# Minibinder edits against a periplasmic heavy metal sensor

The target was the periplasmic heavy metal sensor from candidate division TA06 bacterium DG_78, or possibly one domain of it.

Target sequence: MTEKKEYGKGGKTMKTIVLLVLMSMAFSQSFDESDPREIIEQVKIYQITKKLGLTSEQAMQFFPKLNELREIDKDFRQKKLDALHELRNLMNSGASDKEMQKVIDEYEEAWYKKNEDQRKKFHEMRNILTPVQQGKYLIFLDEFEAEIRALIQEIKKQR

Starting binder: MSFFFDWDDLIDELIDAVEEEVEESLKDSDSSSDDDDDDTAAAIVFLLIPYIIRIFNRLDNRPF

This is the structural model for those sequences.
Amino acid sequence: MTEKKEYGKGGKTMKTIVLLVLMSMAFSQSFDESDPREIIEQVKIYQITKKLGLTSEQAMQFFPKLNELREIDKDFRQKKLDALHELRNLMNSGASDKEMQKVIDEYEEAWYKKNEDQRKKFHEMRNILTPVQQGKYLIFLDEFEAEIRALIQEIKKQR
Amino acid sequence: MSFFFDWDDLIDELIDAVEEEVEESLKDSDSSSDDDDDDTAAAIVFLLIPYIIRIFNRLDNRPF
């Protein structure tokens, strides 16, 4: 009859609900095209919403901007890989210092632009959140990363 | 990229670790292979569930 206490404990009811949602996705037509990454992304969205106490309005504005922030990072990671590949090719071919410097300068500019774009986008995201929510978001980022890394280590340890 | 660094890569690494565990389990079972991609994807998702529940439990233990 009383069920509020189960939310606070993170008890069997929450595990059962999460499991049923995941199994429903696995049995639906999405299962044939299922992407384990999509499940983890939904967990991330759920945890951010819950931890920050986002309203529906906030969530509708926040998550698209979070995705844009991710795309900025992805674009830079590709540019970084391309730059490192080119530097190795230039070293193998005996290229001049000038050719090397050009690639390094372009990498530095890409890195600067990426940081600038990310900072601007993060600032837009802060305008959606209260200061307390902003602090909870920063803490969540650290905690979520730590839990994923811990889980990876445990899986690899088990063989 | 301290705030947003490698979340996508990190999640990919987790999925890869689970996928390797699934592939080893199938190999050890009987060496026969159906090579059904749907069965492998289902196994990956199914084995991912306990790890998702663990993440929920740890994050729900409210540090703040």
């Amino acid at each position: 009859m009383t069920e509020k206490k189960e939310y606070g404990k993170g008890g069997k009811t929450m595990k059962t609900i999460v499991l049923l949602v995941l199994m429903s996705m696995a049995f639906s037509q999405s299962f044939d095209e299922s992407d384990p990454r999509e499940i983890i992304e939904q967990v991330k969205i759920y945890q951010i919403t819950k931890k920050l106490g986002l309203t529906s309005e906030q969530a509708m504005q926040f998550f698209p901007k979070l995705n844009e922030l991710r795309e900025i990072d992805k674009d830079f990671r590709q540019k970084k890989l391309d730059a490192l590949h080119e530097l190795r090719n230039l070293m193998n071919s005996g290229a001049s210092d000038k050719e090397m410097q050009k690639v390094i300068d372009e990498y530095e500019e890409a890195w600067y632009k990426k940081n600038e774009d990310q900072r601007k986008k993060f600032h837009e995201m802060r305008n959606i959140l209260t200061p307390v929510q902003q602090g909870k978001y920063l803490i969540f980022l650290d905690e979520f990363e730590a839990e994923i890394r811990a889980l990876i280590q445990e899986i690899k340890k088990q063989r | 990229m301290s705030f947003f660094f490698d979340w996508d890569d990190l999640i990919d690494e987790l999925i890869d670790a689970v996928e390797e565990e699934v592939e080893e389990s199938l190999k050890d079972s009987d060496s026969s292979s159906d090579d059904d991609d749907d069965d492998t994807a289902a196994a990956i998702v199914f084995l991912l569930i306990p790890y998702i529940i663990r993440i929920f439990n740890r994050l729900d233990n409210r540090p703040f």

All structures and binding effects described here were computed, not measured.

## Along the binder's two helices

The first variant carried L14F, in helix 1, where the leucine had packed against target Ile148, Leu151 and Ile152. The edit left an equally good predicted binder, and the starting design remained the current lead. Phenylalanine kept those partners and also reached target Ile40 and Ile155, so this nonpolar patch seemed to accept a ring without rewarding it.

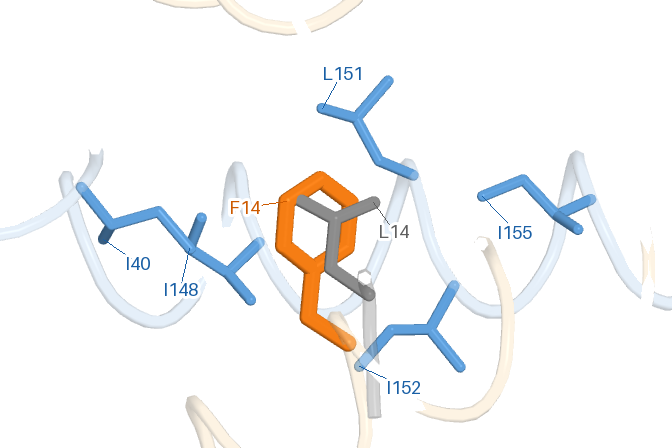
L14F beside target Ile40, Ile148, Leu151, Ile152 and Ile155, with the old side chain gray, the new one orange and target residues blue. Here and below, any dashes link polar atoms that lie close in one sampled model; the description keeps to bonds found in a majority of the models.

I52L changed a helix 2 residue that had rested on target Val43. In short, binding was likely better, and this variant became the current lead. Leucine kept Val43 and added target Ile40. It branches farther from the backbone than isoleucine, which may have suited both the helix and this nonpolar surface.

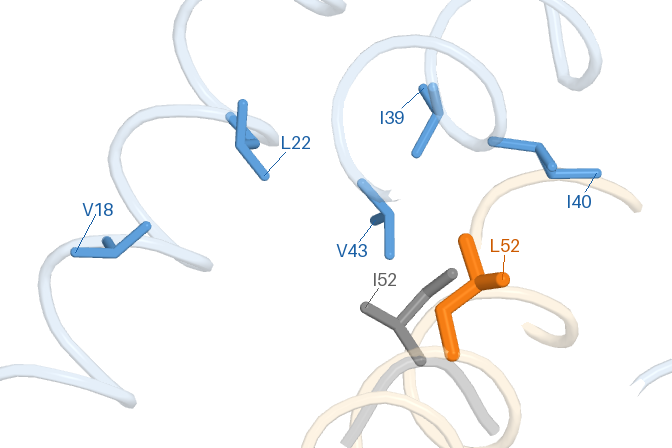
I52L near target Ile39, Ile40 and Val43.

The next variant combined I15Q, E24D and N57Q. In helix 1, Ile15 had covered target Pro36, Arg37 and Ile40, and Glu24 had formed a salt bridge with target Arg159; Asn57 in helix 2 had no lasting partner. This binder fell far short of the current lead in predicted binding. Asp24 kept the bridge and Gln57 grazed target Met14, but Gln15 held only Pro36, and binder Asp8 lost its backbone hydrogen bond to Arg37. A polar amide on a nonpolar patch was the likeliest cause, though I15Q was never tried alone.

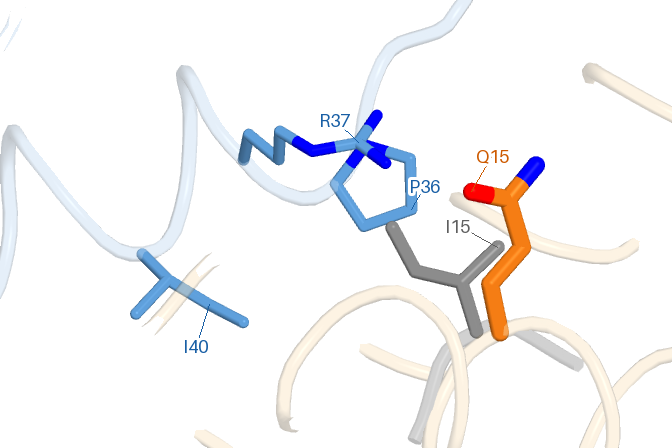
I15Q with target Pro36, Arg37 and Ile40.

P50Q replaced a helix 2 proline that made no consistent contact with the target. It gave a stronger predicted binder and was carried forward. Glutamine found no partner either, although contacts shifted in the binder's N-terminal loop. Proline cannot donate a backbone hydrogen bond, so removing it may have steadied the helix.

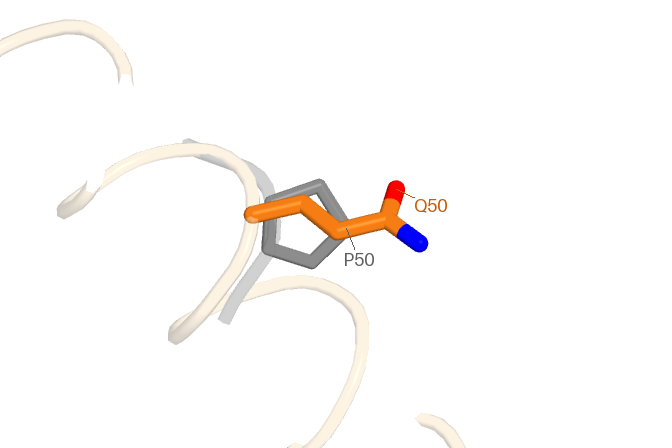
P50Q, with no target residue near enough to draw.

D37P, D39Q and I55L came together in helix 2. Neither aspartate had a regular partner, while Ile55 had lain against target Phe144, Glu147, Ile148 and Leu151. The computed verdict was better binding, and all three edits entered the current lead. Leu55 kept the same partners, and Pro37 and Gln39 stayed clear of the target. Elsewhere, binder Glu20 gained a salt bridge to target Arg159, and binder Ala42 and Ile49 met target Phe31 and Met23. Less crowding of negative charge or leucine's preference for helices may have helped, but no edit could be singled out.

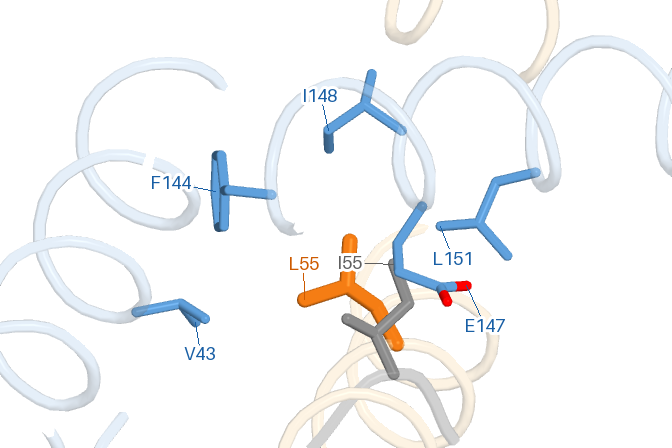
I55L among target Phe144, Glu147, Ile148 and Leu151.

## The target's C-terminal helix and the binder's N-terminal end

L10M, R58Q and L59F formed the next variant. Leu10 in helix 1 had touched target Glu145, Ile148 and Arg149. In helix 2, Arg58 had leaned on target Glu147 and paired with Glu154, while Leu59 had contacted target Gln47, Glu143, Phe144 and Glu147, with a backbone hydrogen bond to Lys51. The variant was predicted to underperform the current lead and was dropped. Met10 kept its partners and Phe59 added packing on target Lys51 and Phe140, but Gln58 only brushed Glu147. Losing the salt bridge to this acidic stretch may have outweighed the extra packing.

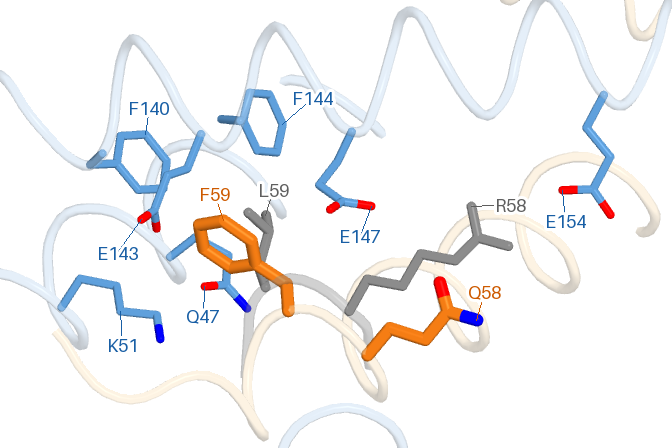
L59F and R58Q near target Gln47, Lys51, Phe140, Phe144, Glu147 and Glu154.

Another variant carried D6E, E21L and Y51F. Asp6 in the N-terminal loop had grazed target Asp73, and Glu21 in helix 1 had grazed target Ile155 and Gln158. Tyr51 in helix 2 had packed on target Leu151 and Ile155 and hydrogen-bonded to Gln158. These edits left a weaker predicted binder and were not kept. Glu6 still only skimmed Asp73, and Leu21 settled onto Ile155 and Gln158. Phe51 kept its packing but had no hydroxyl for the hydrogen bond, a plausible source of the loss.

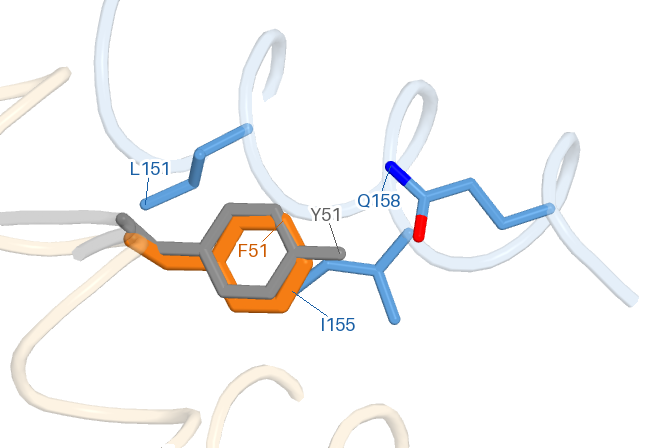
Y51F with target Leu151, Ile155 and Gln158.

F5H, E20Q and R58L altered the loop residue lying on target Leu141 and the residues bridging to target Arg159 and Glu154, respectively. The upshot was likely worse binding, so the current lead stood. His5 and Gln20 had no steady partners, and Leu58 only skimmed target Glu147. Each edit gave up nonpolar packing or a charge pair, and any of them could have contributed.

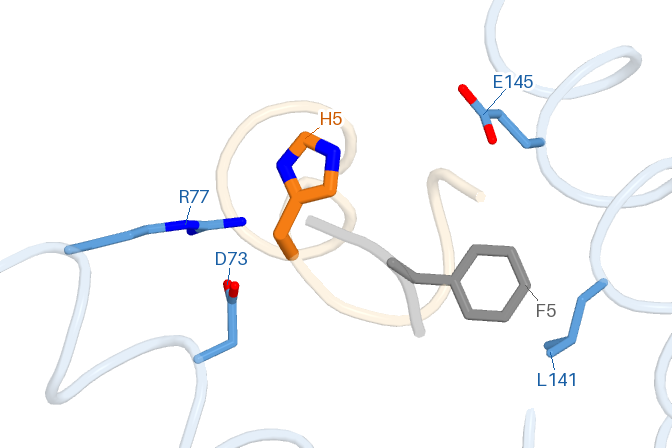
F5H near target Asp73, Arg77, Leu141 and Glu145.

Y51F was then tried alone, again at the tyrosine that touched target Leu151, Ile155 and Gln158. The binder trailed the current lead by a wide margin in predicted binding. Its ring stayed on Leu151 and Ile155, but the hydrogen bond to Gln158 disappeared. This suggested that the hydroxyl mattered, and that the accompanying edits had softened its loss in the earlier combination.

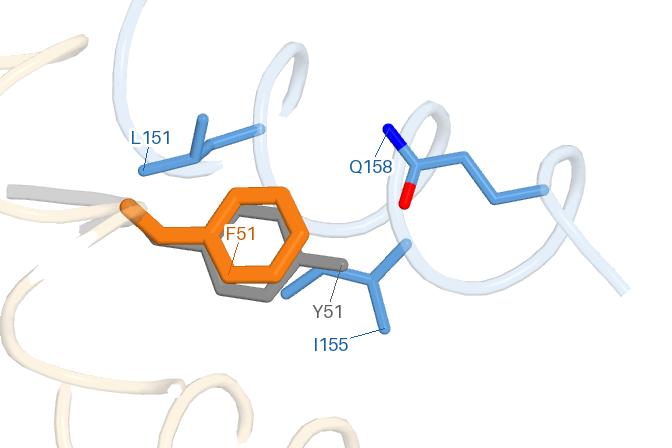
Y51F as a single edit, beside target Leu151, Ile155 and Gln158.

F5W, A17E and R58L followed. Phe5 had touched target Leu141, Ala17 in helix 1 had touched target Ile155, and Arg58 had engaged target Glu147 and Glu154. The result was a weaker predicted binder, which was set aside. Trp5 moved to target Leu69 and Gln118, hydrogen-bonding to the latter, and Glu17 added packing on target Lys156 and a salt bridge to Arg159. Leu58 kept Glu147 but could not pair with Glu154. Every variant lacking Arg58 had lost that bridge and binder Arg54's packing on target Leu151, which implicated the arginine, although it was never changed alone.

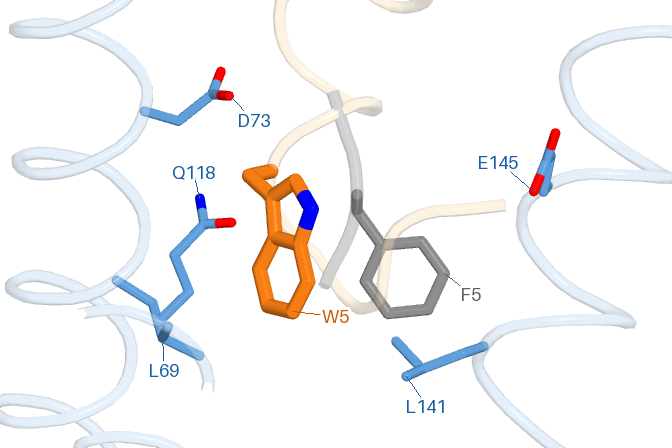
F5W near target Leu69, Gln118 and Leu141.

W7F shrank a helix 1 ring that had sat against target Leu141 and Phe144. The prediction came down to no real change, and the current lead kept tryptophan. Phenylalanine held those contacts and also touched target Lys44 and Glu145, so either aromatic ring appeared sufficient.

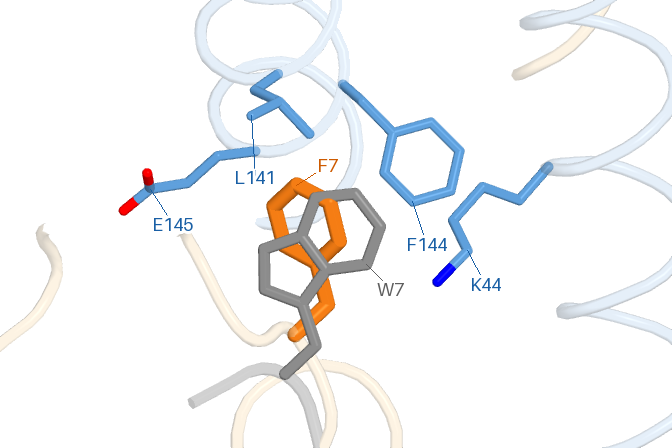
W7F among target Lys44, Leu141, Phe144 and Glu145.

## Helix faces and the edges of the interface

S25E changed a helix 1 serine with no regular target contact. The variant matched the current lead in predicted binding and was not adopted. Glutamate also went unpartnered, which probably explained why its charge mattered little.

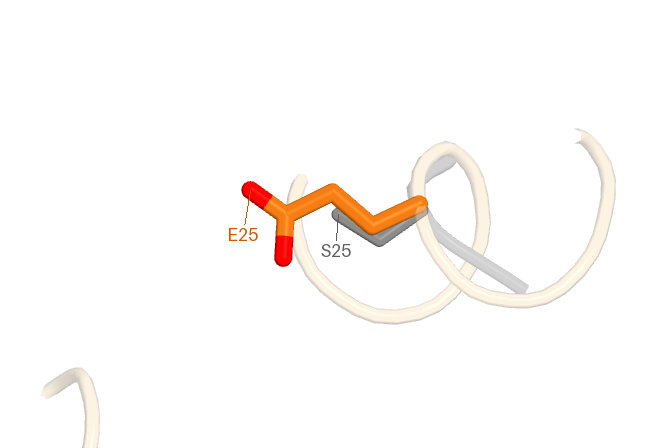
S25E, with no target residue within drawing distance.

F3Y, L14R and I53K were made together. Phe3 in the loop had grazed target Leu138, Leu14 had packed on target Ile148 and Ile152, and Ile53 in helix 2 had touched target Thr16 and Leu19. They left a far weaker predicted binder, which was discarded. The complex could not be modelled reliably, so no new contacts could be assigned. Putting charges into nonpolar sites was a likely cause, particularly at position 14, which had tolerated phenylalanine, but the edits were not separated.

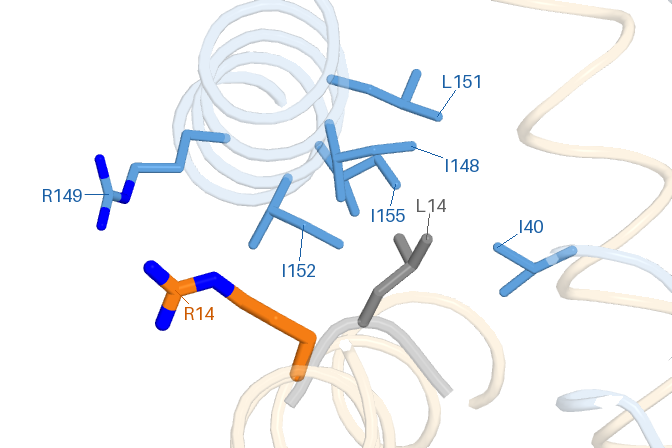
L14R with target Ile40, Ile148, Leu151, Ile152 and Ile155.

D38K reversed the charge of a helix 2 residue lying against the like-charged target Asp32. In brief, binding was likely unchanged, and the current lead stayed. Lysine touched Asp32 without forming a salt bridge, so the original repulsion had apparently cost little.

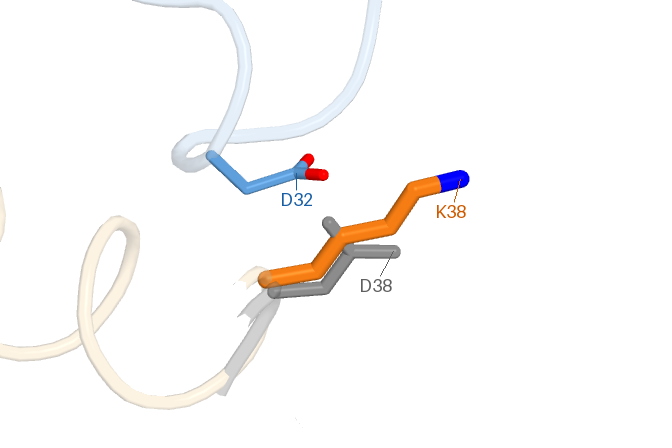
D38K next to target Asp32.

D38K then returned with L47R and F56M, also in helix 2. Asp38 had adjoined target Asp32, Leu47 had no steady partner, and Phe56 had packed on target Tyr46 and Gln47. This binder outperformed the current lead in predicted binding and replaced it. Lys38 touched Asp32, Arg47 grazed target Gln158, and Met56 added target Val43 to the old partners. Flexible methionine may have fitted better than the ring, or arginine may have suited a largely exposed position. Since D38K alone had been neutral, the gain probably involved at least one of the other edits.

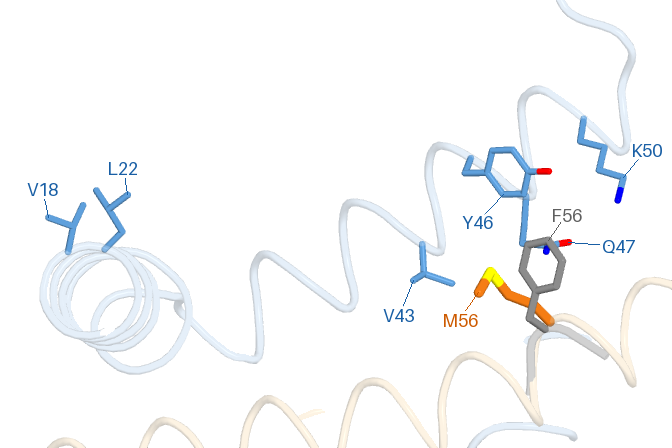
F56M near target Val43, Tyr46 and Gln47.

D28K reversed a charge in helix 1 that had no lasting target contact. It left an equally good predicted binder and was not kept. Lysine made no contact either, consistent with a position outside the interface.

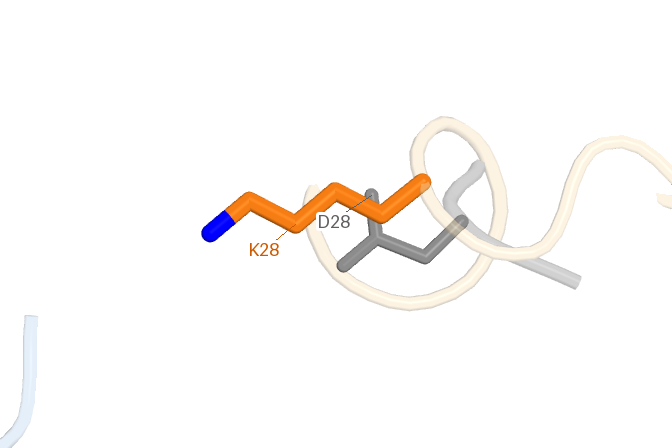
D28K, with no target residue close enough to appear.

E24S, A43I and D60N came next. Glu24 had paired with target Arg159; in helix 2, Ala43 had no regular partner and Asp60 had paired with target Lys50. The computed answer was little change, so the current lead remained. Ser24 hydrogen-bonded to Arg159, Ile43 stayed off the target, and Asn60 only brushed target Gln47, Lys50 and Lys51. These peripheral salt bridges seemed dispensable, unless the edits offset one another.

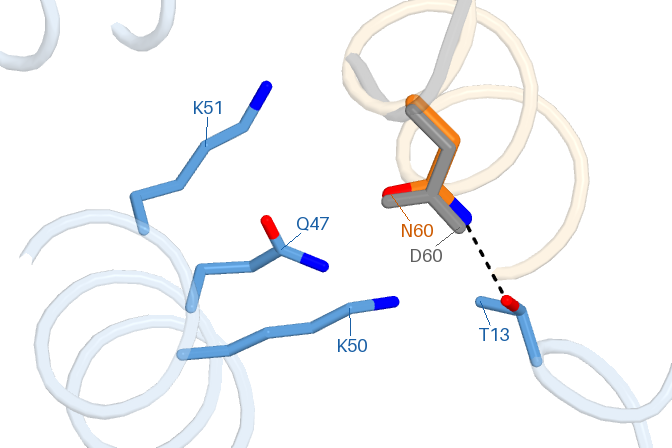
D60N near target Gln47, Lys50 and Lys51.

V45I enlarged a helix 2 residue resting on target Ser34 and Ile39. The variant was level with the current lead in predicted binding and was not carried forward. Isoleucine also reached target Pro36, suggesting room for an extra carbon but little benefit from it.

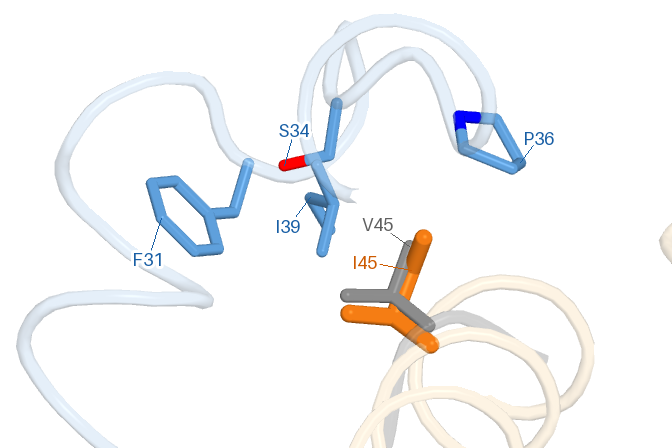
V45I with target Phe31, Ser34, Pro36 and Ile39.

F3E put a charge in the N-terminal loop, where the ring had lain on target Leu138. It left a comparable predicted binder, and the current lead was retained. Glutamate only grazed target Leu141, so the ring had probably contributed little.

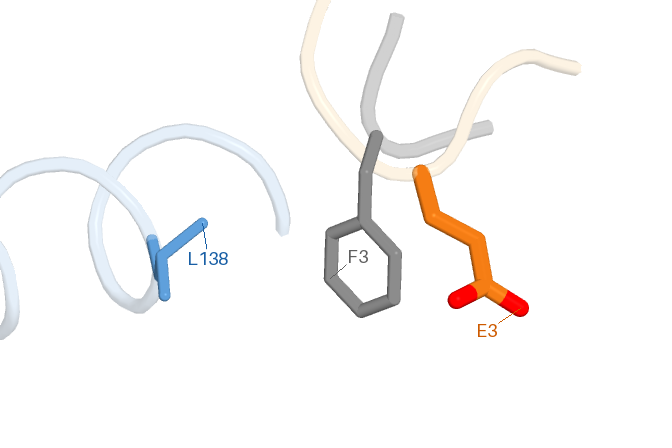
F3E near target Leu138.

## What the predictions favor

The best design carried D37P, D38K, D39Q, L47R, P50Q, I52L, I55L and F56M, all in helix 2. It was predicted to bind far better than the start, with a confidently modelled interface.

Final binder: MSFFFDWDDLIDELIDAVEEEVEESLKDSDSSSDDDPKQTAAAIVFRLIQYLIRLMNRLDNRPF

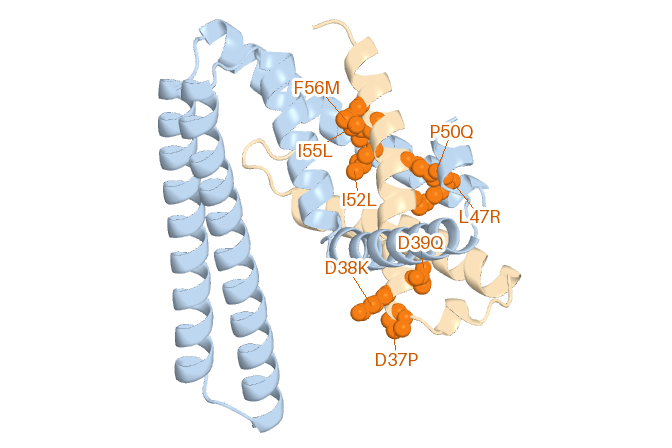
The whole final complex, with the target pale blue, the binder pale orange and side chains that differ from the start as orange spheres.

The predictions favored nonpolar side chains across the middle of the interface. Binder Leu10, Leu14 and Leu55 met the target helix around Ile148, while binder Ile11, Ile15, Leu48, Leu52 and Met56 covered the target stretch from Pro36 to Gln47. Leucine was preferred to isoleucine at binder position 52, and either tryptophan or phenylalanine served at position 7, against target Leu141 and Phe144. Extra bulk at binder positions 14 and 45 brought no gain.

Among polar features, the predictions most clearly favored tyrosine at binder position 51, although its hydrogen bond to target Gln158 was not evident in the final model. Arginine at binder position 58, facing target Glu147 and Glu154, had less direct support. Acidic helix 1 residues complemented target Arg37, Arg77, Lys156 and Arg159, while single charge changes at binder positions 3, 25, 28 and 38 made little difference.

The changes to avoid, on this computed evidence, were loss of the Tyr51 hydroxyl, a proline within helix 2 at position 50 and, more tentatively, loss of Arg58 or polar and charged side chains at binder positions 14 and 15.